Designing a nanobody against a Haloarcula DUF7344 protein

How can a binder suit a surface where opposite charges sit beside aromatic rings and small nonpolar groups? This site on a DUF7344 domain-containing protein from Haloarcula spreads that mixture across helices, strands and loops. All structures and outcomes here are computed predictions, not laboratory measurements.

Target sequence: MATHDSETERDGPLPPDVVADLLGDERRRRALEMLDRFDGPVVVGDLARAVLAAKRNVRESAIPDDEVDAVRAELYRDHLPKLTATGVVAYDSMVGTVELRCPEVLPDGQRPIPTDQ

Starting nanobody: EVQLVESGGGVVQPGGSLRLSCAASGFTFSNYFMHWVRQAPGKGPEWVSSIFFDDDFTLYADSVKGRFTISRDNSKNTLYLQMNSLRPEDTALYYCARTKEGIGSVSRIFGPGGYSSQGTLVTVSS

Here is the predicted structure of the unmutated complex.
Amino acid sequence: MATHDSETERDGPLPPDVVADLLGDERRRRALEMLDRFDGPVVVGDLARAVLAAKRNVRESAIPDDEVDAVRAELYRDHLPKLTATGVVAYDSMVGTVELRCPEVLPDGQRPIPTDQ
Amino acid sequence: EVQLVESGGGVVQPGGSLRLSCAASGFTFSNYFMHWVRQAPGKGPEWVSSIFFDDDFTLYADSVKGRFTISRDNSKNTLYLQMNSLRPEDTALYYCARTKEGIGSVSRIFGPGGYSSQGTLVTVSS
Repeated sequence: MATHDSETERDGPLPPDVVADLLGDERRRRALEMLDRFDGPVVVGDLARAVLAAKRNVRESAIPDDEVDAVRAELYRDHLPKLTATGVVAYDSMVGTVELRCPEVLPDGQRPIPTDQ
Repeated sequence: EVQLVESGGGVVQPGGSLRLSCAASGFTFSNYFMHWVRQAPGKGPEWVSSIFFDDDFTLYADSVKGRFTISRDNSKNTLYLQMNSLRPEDTALYYCARTKEGIGSVSRIFGPGGYSSQGTLVTVSS
């Protein structure tokens, strides 16, 4: 992807079909919701751990590293290309961070709450 | 135990070509970014090239762009560096490395769990 580690500026709202595609995958939707809760850039591996912890309703420390590694690789392989190409997420390849650029793709009242309960 | 074993170095004249290989074992190769780093005699380490999980995303240092090509074969757990139009300043010990995240500072590539220290020597000399 030619713009893999660059920011993409948006000229207007994404088409509804694009938004539906982005939100149609559970892992991708959960990653976006988790990113909305962070202030600023997040390392992709930390995002992967947060996504798994929320999915399983457990503490981040309870998740084996090899399972985090698999989700981290999935985020890079299957989700970040779409998210960066649409400008919804910016990725910095030098430090391995992502940042939500287009929070309006998410429904406003439904942000995930970290669960360590 | 993680192992990264480099091979394919040798002596070559300026303008020549070499292809380096890096055989990986002890980890799920396809889950890691892979890198080539080189260290010339008397100098610090220099990042050369990186490849994400497949051949779709590759990055090169300005000094090697257009001459070197990084690739990987996940079915063989092997990383490659095709080096063309070699110059005397390419003379170095070449290492492969792995990371979980970006290509950041040299410390990210050389840090704990980054790569083995064996390397393969490339000498470009008339």

Numbering is sequential along each chain, not an antibody scheme. Each design modifies the best design so far. Swapped residues belong to the binder, and their partners to the target.

Problem 1. D54F replaces an aspartate with no steady partner. Would this variant lose grip on the target?

Solution. No, its predicted grip tightens greatly, and the swap is kept. F54 lies against target Y76 and R77, probably burying their exposed surfaces. Binder N31 and Y32 gain hydrogen bonds to target R77 and D69, respectively.

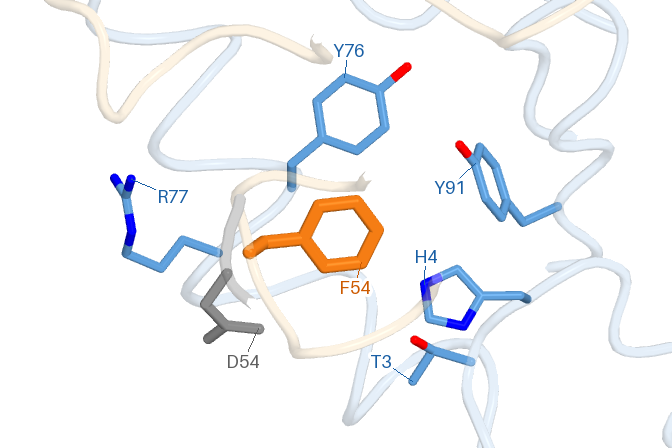
D54F near target Y76 and R77, with the old binder overlaid on the new pose (old side chain gray, new orange, target blue). The close-ups each come from a single predicted structure, whose polar contacts are dashed; a bond that most other predictions lack is treated as absent in the text.

Problem 2. Binder E101 touches target V43 and V44 and hydrogen-bonds to Y76 and the G45 backbone. Could E101L weaken the interaction?

Solution. Yes, it likely weakens it severely, and no reliable pose emerges. Leucine's side chain cannot make those hydrogen bonds, a plausible cause.

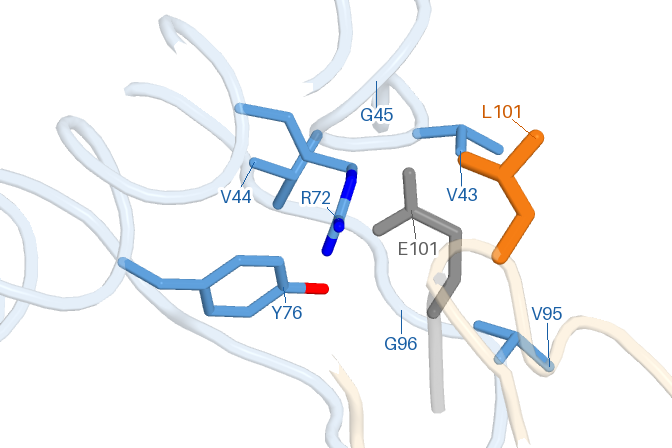
E101L overlaid on the earlier pose, near target G45 and Y76.

Problem 3. N31F, F57H, G102N and I103V come together. Binder N31 contacts target R72, A73 and R77; F57 meets H4; G102 grazes the S93 loop; I103 contacts S93 and M94. True or false: affinity would rise.

Solution. True, predicted affinity rises, and all four are kept. F31 covers target D69, A70 and A73, N102 reaches V95, and V103 adds packing against S93, while H57 lacks steady contact. Broader packing may help, but no swap is isolated.

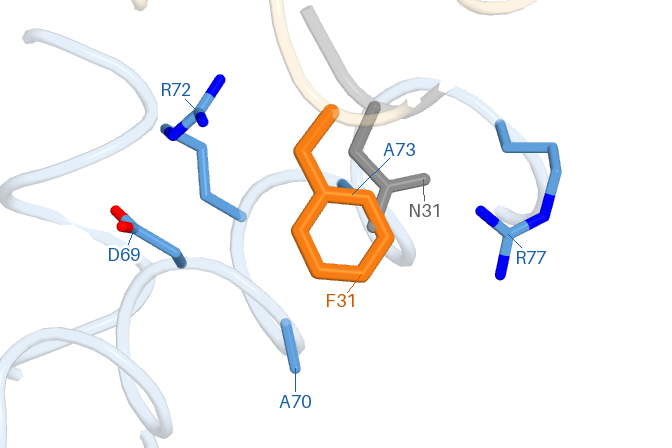
N31F near target D69, A70 and A73.

Problem 4. Binder F52 rests on target S93, F54 on Y76 and R77, and H57 has no steady partner. Would F52D, F54G and H57F loosen the grip?

Solution. Yes, the modelled grip loosens sharply, with no dependable placement. Losing two contacting rings probably outweighs restoring one.

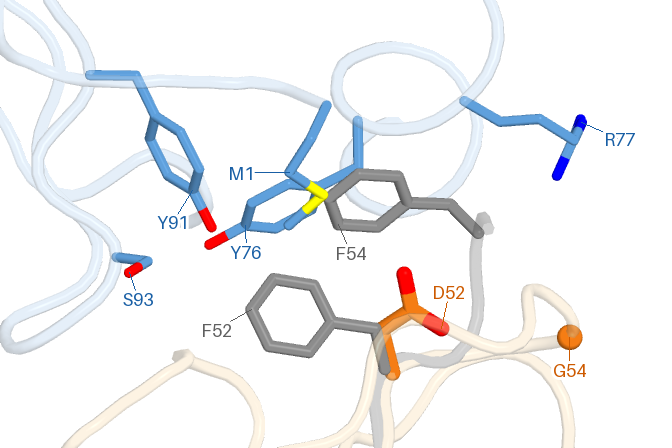
F54G and F52D overlaid on the earlier pose, near target Y76, R77 and S93.

Problem 5. Binder Y32 hydrogen-bonds to target D69, E101 to G45 and Y76, and D55 is unengaged. Could Y32R, D55L and E101D weaken the interaction?

Solution. Yes, much weaker binding is predicted, and the pose is uncertain. Aspartate may be too short for glutamate's hydrogen bonds, though the other swaps could contribute.

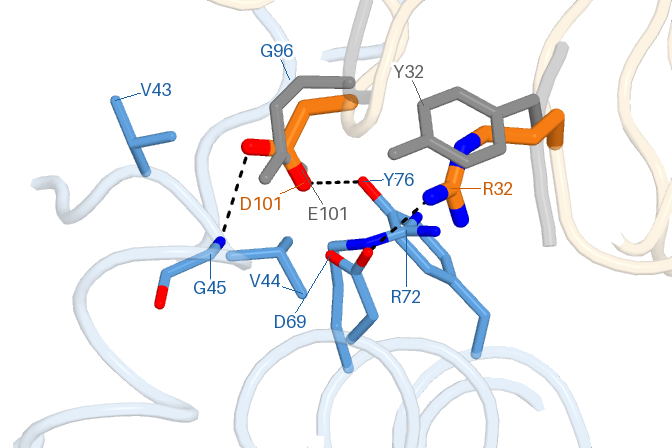
E101D and Y32R near target G45, D69 and Y76.

Problem 6. Binder F31 covers target D69, A70 and A73; D55 is unengaged; K100 salt-bridges D69; G104 shares a backbone hydrogen bond with M94. True or false: F31D, D55I, K100E and G104F would boost affinity.

Solution. False; computed affinity drops steeply. D31 gains a salt bridge to target R77, but E100 faces the like-charged D69, and F104 loses the backbone bond. Repulsion and lost contacts plausibly dominate.

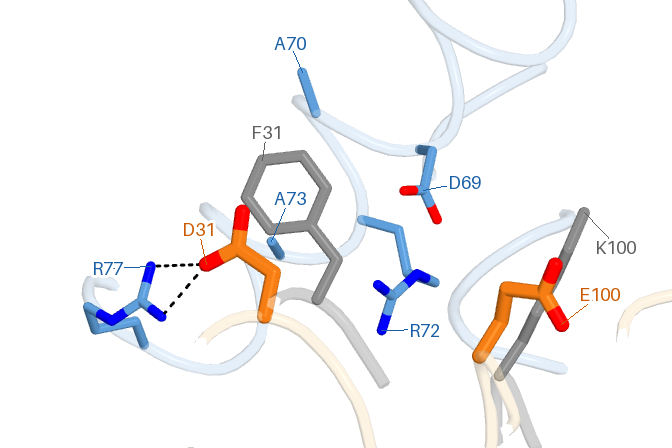
F31D and K100E near target D69 and R77.

Problem 7. Binder F54 touches target Y76 and R77, D55 is unengaged, N102 meets V95, and V103 pairs backbones with S93. Would F54Y, D55I, N102W and V103L cost grip?

Solution. Yes, the predicted grip is far looser. Y54 keeps both partners, but W102 now meets target S93, and L103 moves to V95 without its backbone bond. Bulkier side chains may displace this binder loop.

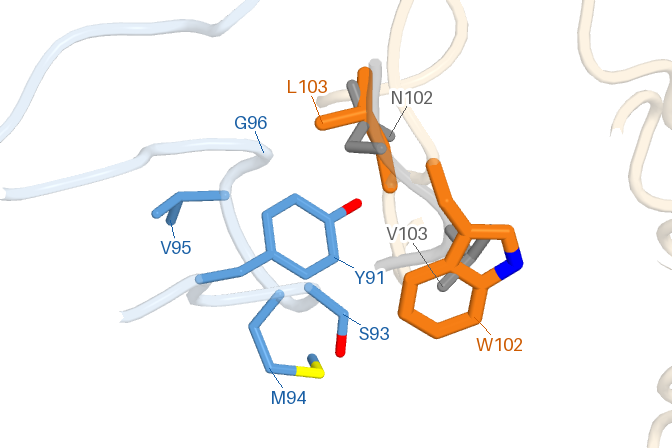
N102W and V103L near target S93 and V95.

Problem 8. Binder F33 leans on target Y76, F54 on Y76 and R77, and N102 on V95. Could F33Y, F54L and N102D weaken the interaction?

Solution. Yes, a large weakening is expected, with no trustworthy pose. Disturbed packing around target Y76 is one possibility.

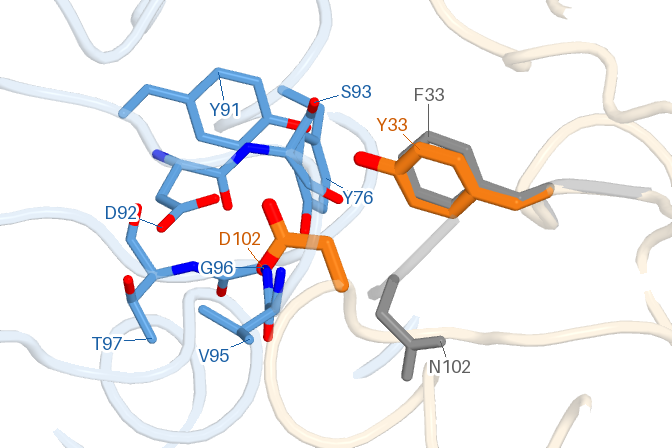
N102D and F33Y overlaid on the earlier pose, near target Y76 and V95.

Problem 9. Binder F53 sits against target A73 and Y76. True or false: F53I would boost affinity.

Solution. False; predicted affinity falls greatly. I53 touches the same residues, so the contacts do not explain it. A flat ring may simply fit better.

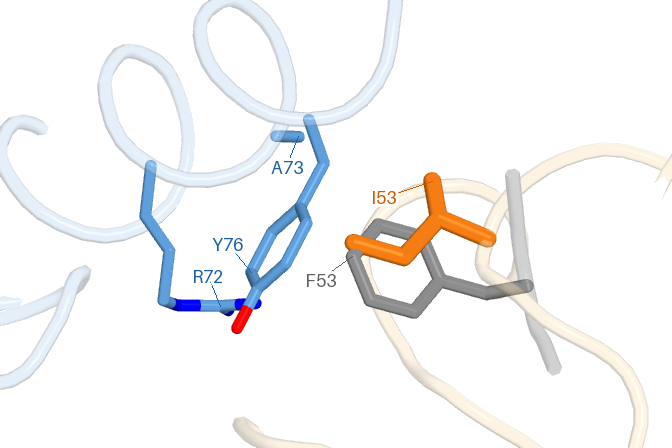
F53I near target A73 and Y76.

Problem 10. Binder F52 rests on target S93. Would an F52S variant lose grip?

Solution. Yes, its computed grip loosens drastically, leaving its placement unresolved. Small, polar serine probably cannot fill the ring's space.

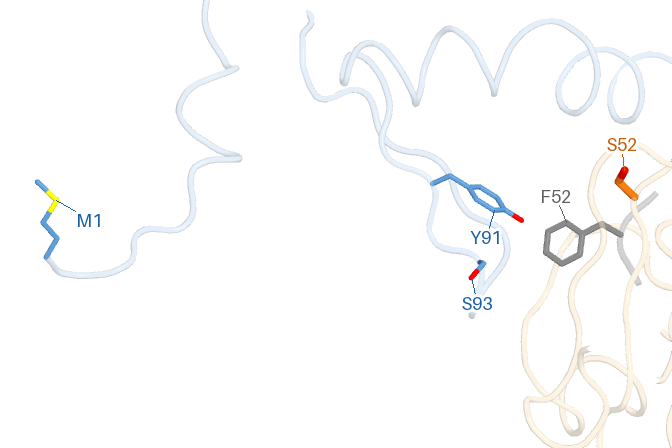
F52S near target Y91 and S93.

Problem 11. Binder F54 covers target Y76 and R77, E101 hydrogen-bonds to G45 and Y76, and G104 to M94. Could F54K, E101P and G104F weaken the interaction?

Solution. Yes, the modelled interaction is far weaker, without a settled pose. Proline lacks glutamate's hydrogen-bonding side chain, and lysine may repel target R77.

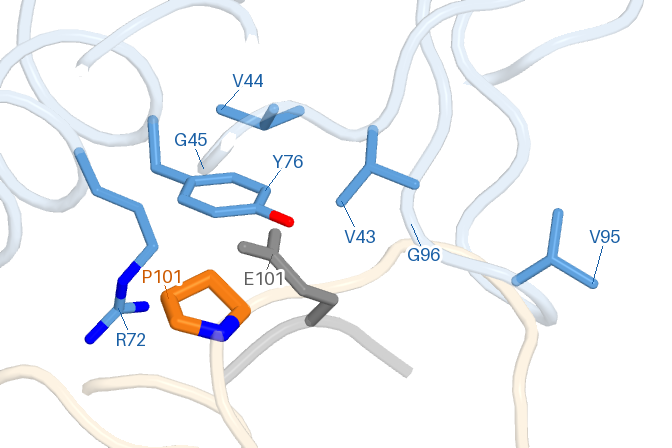
E101P overlaid on the earlier pose, near target G45 and Y76.

Problem 12. Binder F31 and F54 line the target helix from D69 to R77, F52 meets S93, and K100 salt-bridges D69. True or false: F31D, F52D, F54G and K100P would raise affinity.

Solution. False; expected affinity plunges, and no clear arrangement emerges. Removing three rings and a salt bridge probably strips away too much.

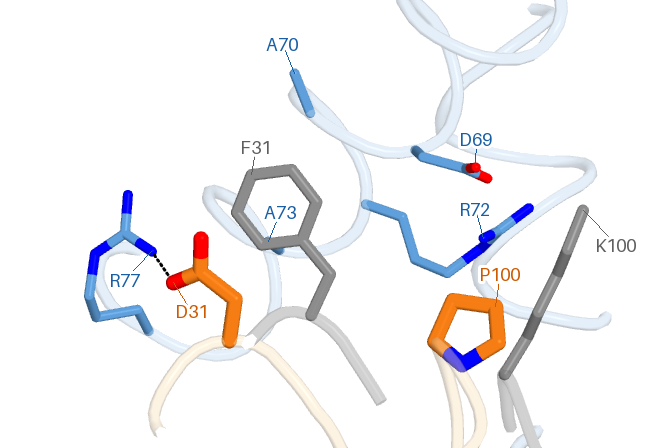
F31D and K100P near target D69 and R72.

Problem 13. Binder F54 touches target Y76 and R77, K100 pairs with D69, E101 bonds to G45 and Y76, and G104 to M94. Would F54M, K100N, E101K and G104R loosen the grip?

Solution. Yes, the predicted grip slackens greatly, and the pose is unreliable. Lost polar pairings, including the charge reversal at binder position 101, are likely contributors.

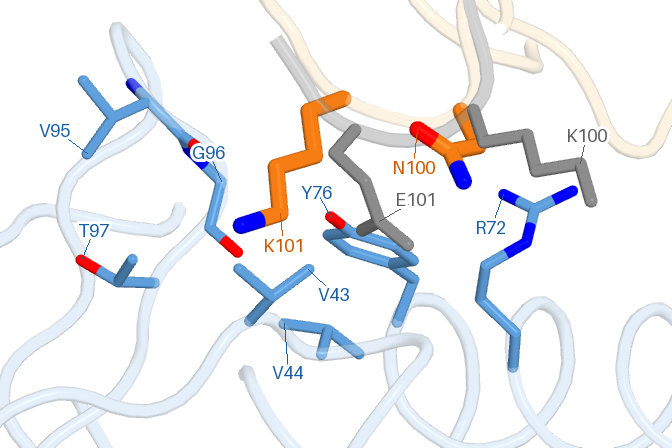
E101K and K100N overlaid on the earlier pose, near target R72 and Y76.

Problem 14. Binder Y32 hydrogen-bonds to target D69, F52 meets S93, and R108 brushes M94 and V95. Could Y32G, F52L and R108Y weaken the interaction?

Solution. Yes, binding is predicted to be far weaker, with no dependable pose. Losing the ring at binder position 52 may again matter, though that swap is not isolated here.

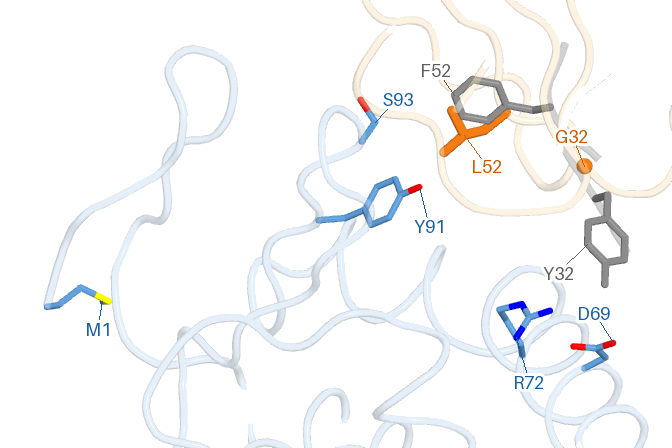
F52L and Y32G near target D69 and S93.

Problem 15. Binder F52 and V103 contact target S93, F53 covers A73 and Y76, and K100 pairs with D69. True or false: F52D, F53I, K100R and V103L would boost affinity.

Solution. False; computed affinity falls sharply, and the placement is uncertain. F53I already fares badly alone, and losing the neighbouring ring probably adds to the cost.

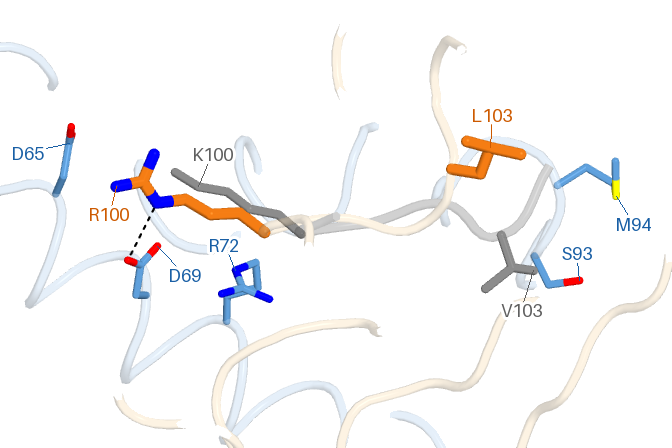
K100R and V103L near target D69 and S93.

Problem 16. Binder F31 covers target D69, A70 and A73, N102 touches V95, and R108 skims M94 and V95. Would F31N, N102G and R108L cost grip?

Solution. No, the predicted grip tightens, and all three are kept. Two restore starting residues: N31 regains its hydrogen bond to target R77, and G102 makes only glancing contact. L108 settles against target V95, a nonpolar match that may help, although the credit cannot be divided.

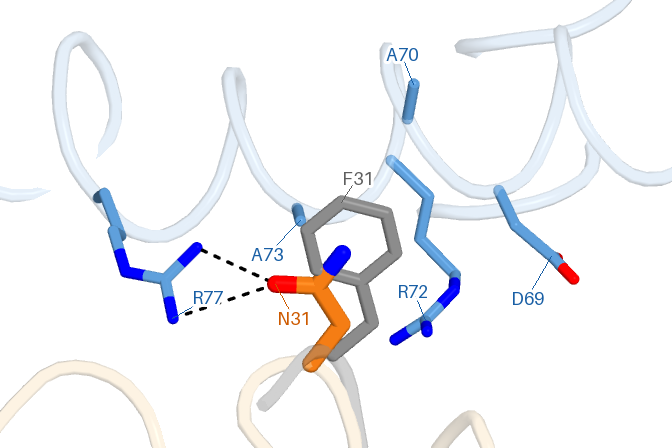
F31N near target A73 and R77.

Problem 17. Binder Y32 hydrogen-bonds to target D69. Could Y32R weaken the interaction?

Solution. Unlikely; predicted binding stays similar, and the swap is not kept. R32 salt-bridges target D69 but approaches the positive R72, while binder D55 loses a hydrogen bond to target H4. These effects may cancel.

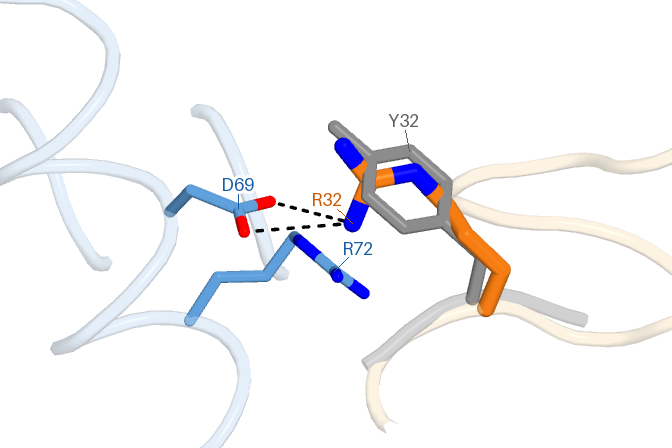
Y32R near target D69 and R72.

Problem 18. Binder F53 now touches target A73, Y76 and R77. True or false: F53V would boost affinity.

Solution. False; modelled affinity drops greatly. V53 reaches only target A73, and binder F52, D55 and H57 lose contact with target H4. Like isoleucine, valine seems a poor substitute for the broad ring.

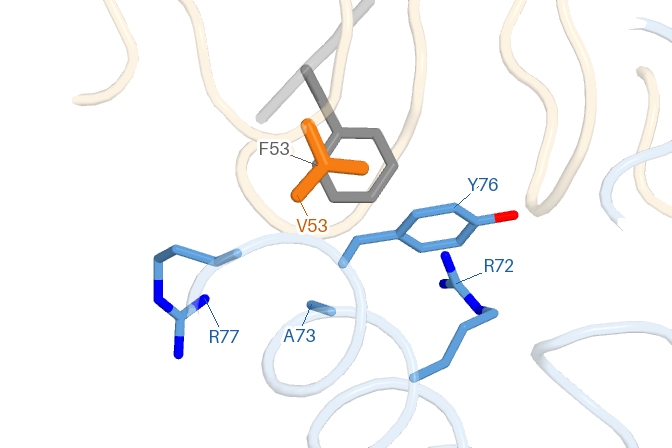
F53V near target A73, Y76 and R77.

The best overall is design 16, predicted to be far better than the start. It carries D54F, F57H, I103V and R108L, and its interface is modelled with confidence.

Final sequence: EVQLVESGGGVVQPGGSLRLSCAASGFTFSNYFMHWVRQAPGKGPEWVSSIFFFDDHTLYADSVKGRFTISRDNSKNTLYLQMNSLRPEDTALYYCARTKEGVGSVSLIFGPGGYSSQGTLVTVSS

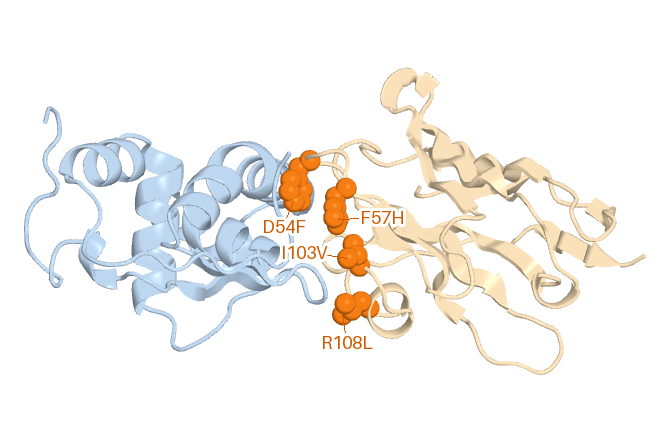
The final complex, with the target pale blue, the binder pale orange and side chains differing from the start as orange spheres.

The predictions favor phenylalanines at binder positions 52, 53 and 54, together covering target H4, A73, Y76, R77, Y91 and S93. They also favor glutamate at 101, hydrogen-bonded to target G45 and Y76. Single swaps support each of these choices.

Combined swaps suggest, less firmly, lysine at binder position 100 opposite target D69, compact residues at 102 to 104 beside the target's S93 loop, and leucine at 108 against target V95. The predictions argue against shrinking the rings, replacing the glutamate, crowding that loop or placing negative charge beside target D69.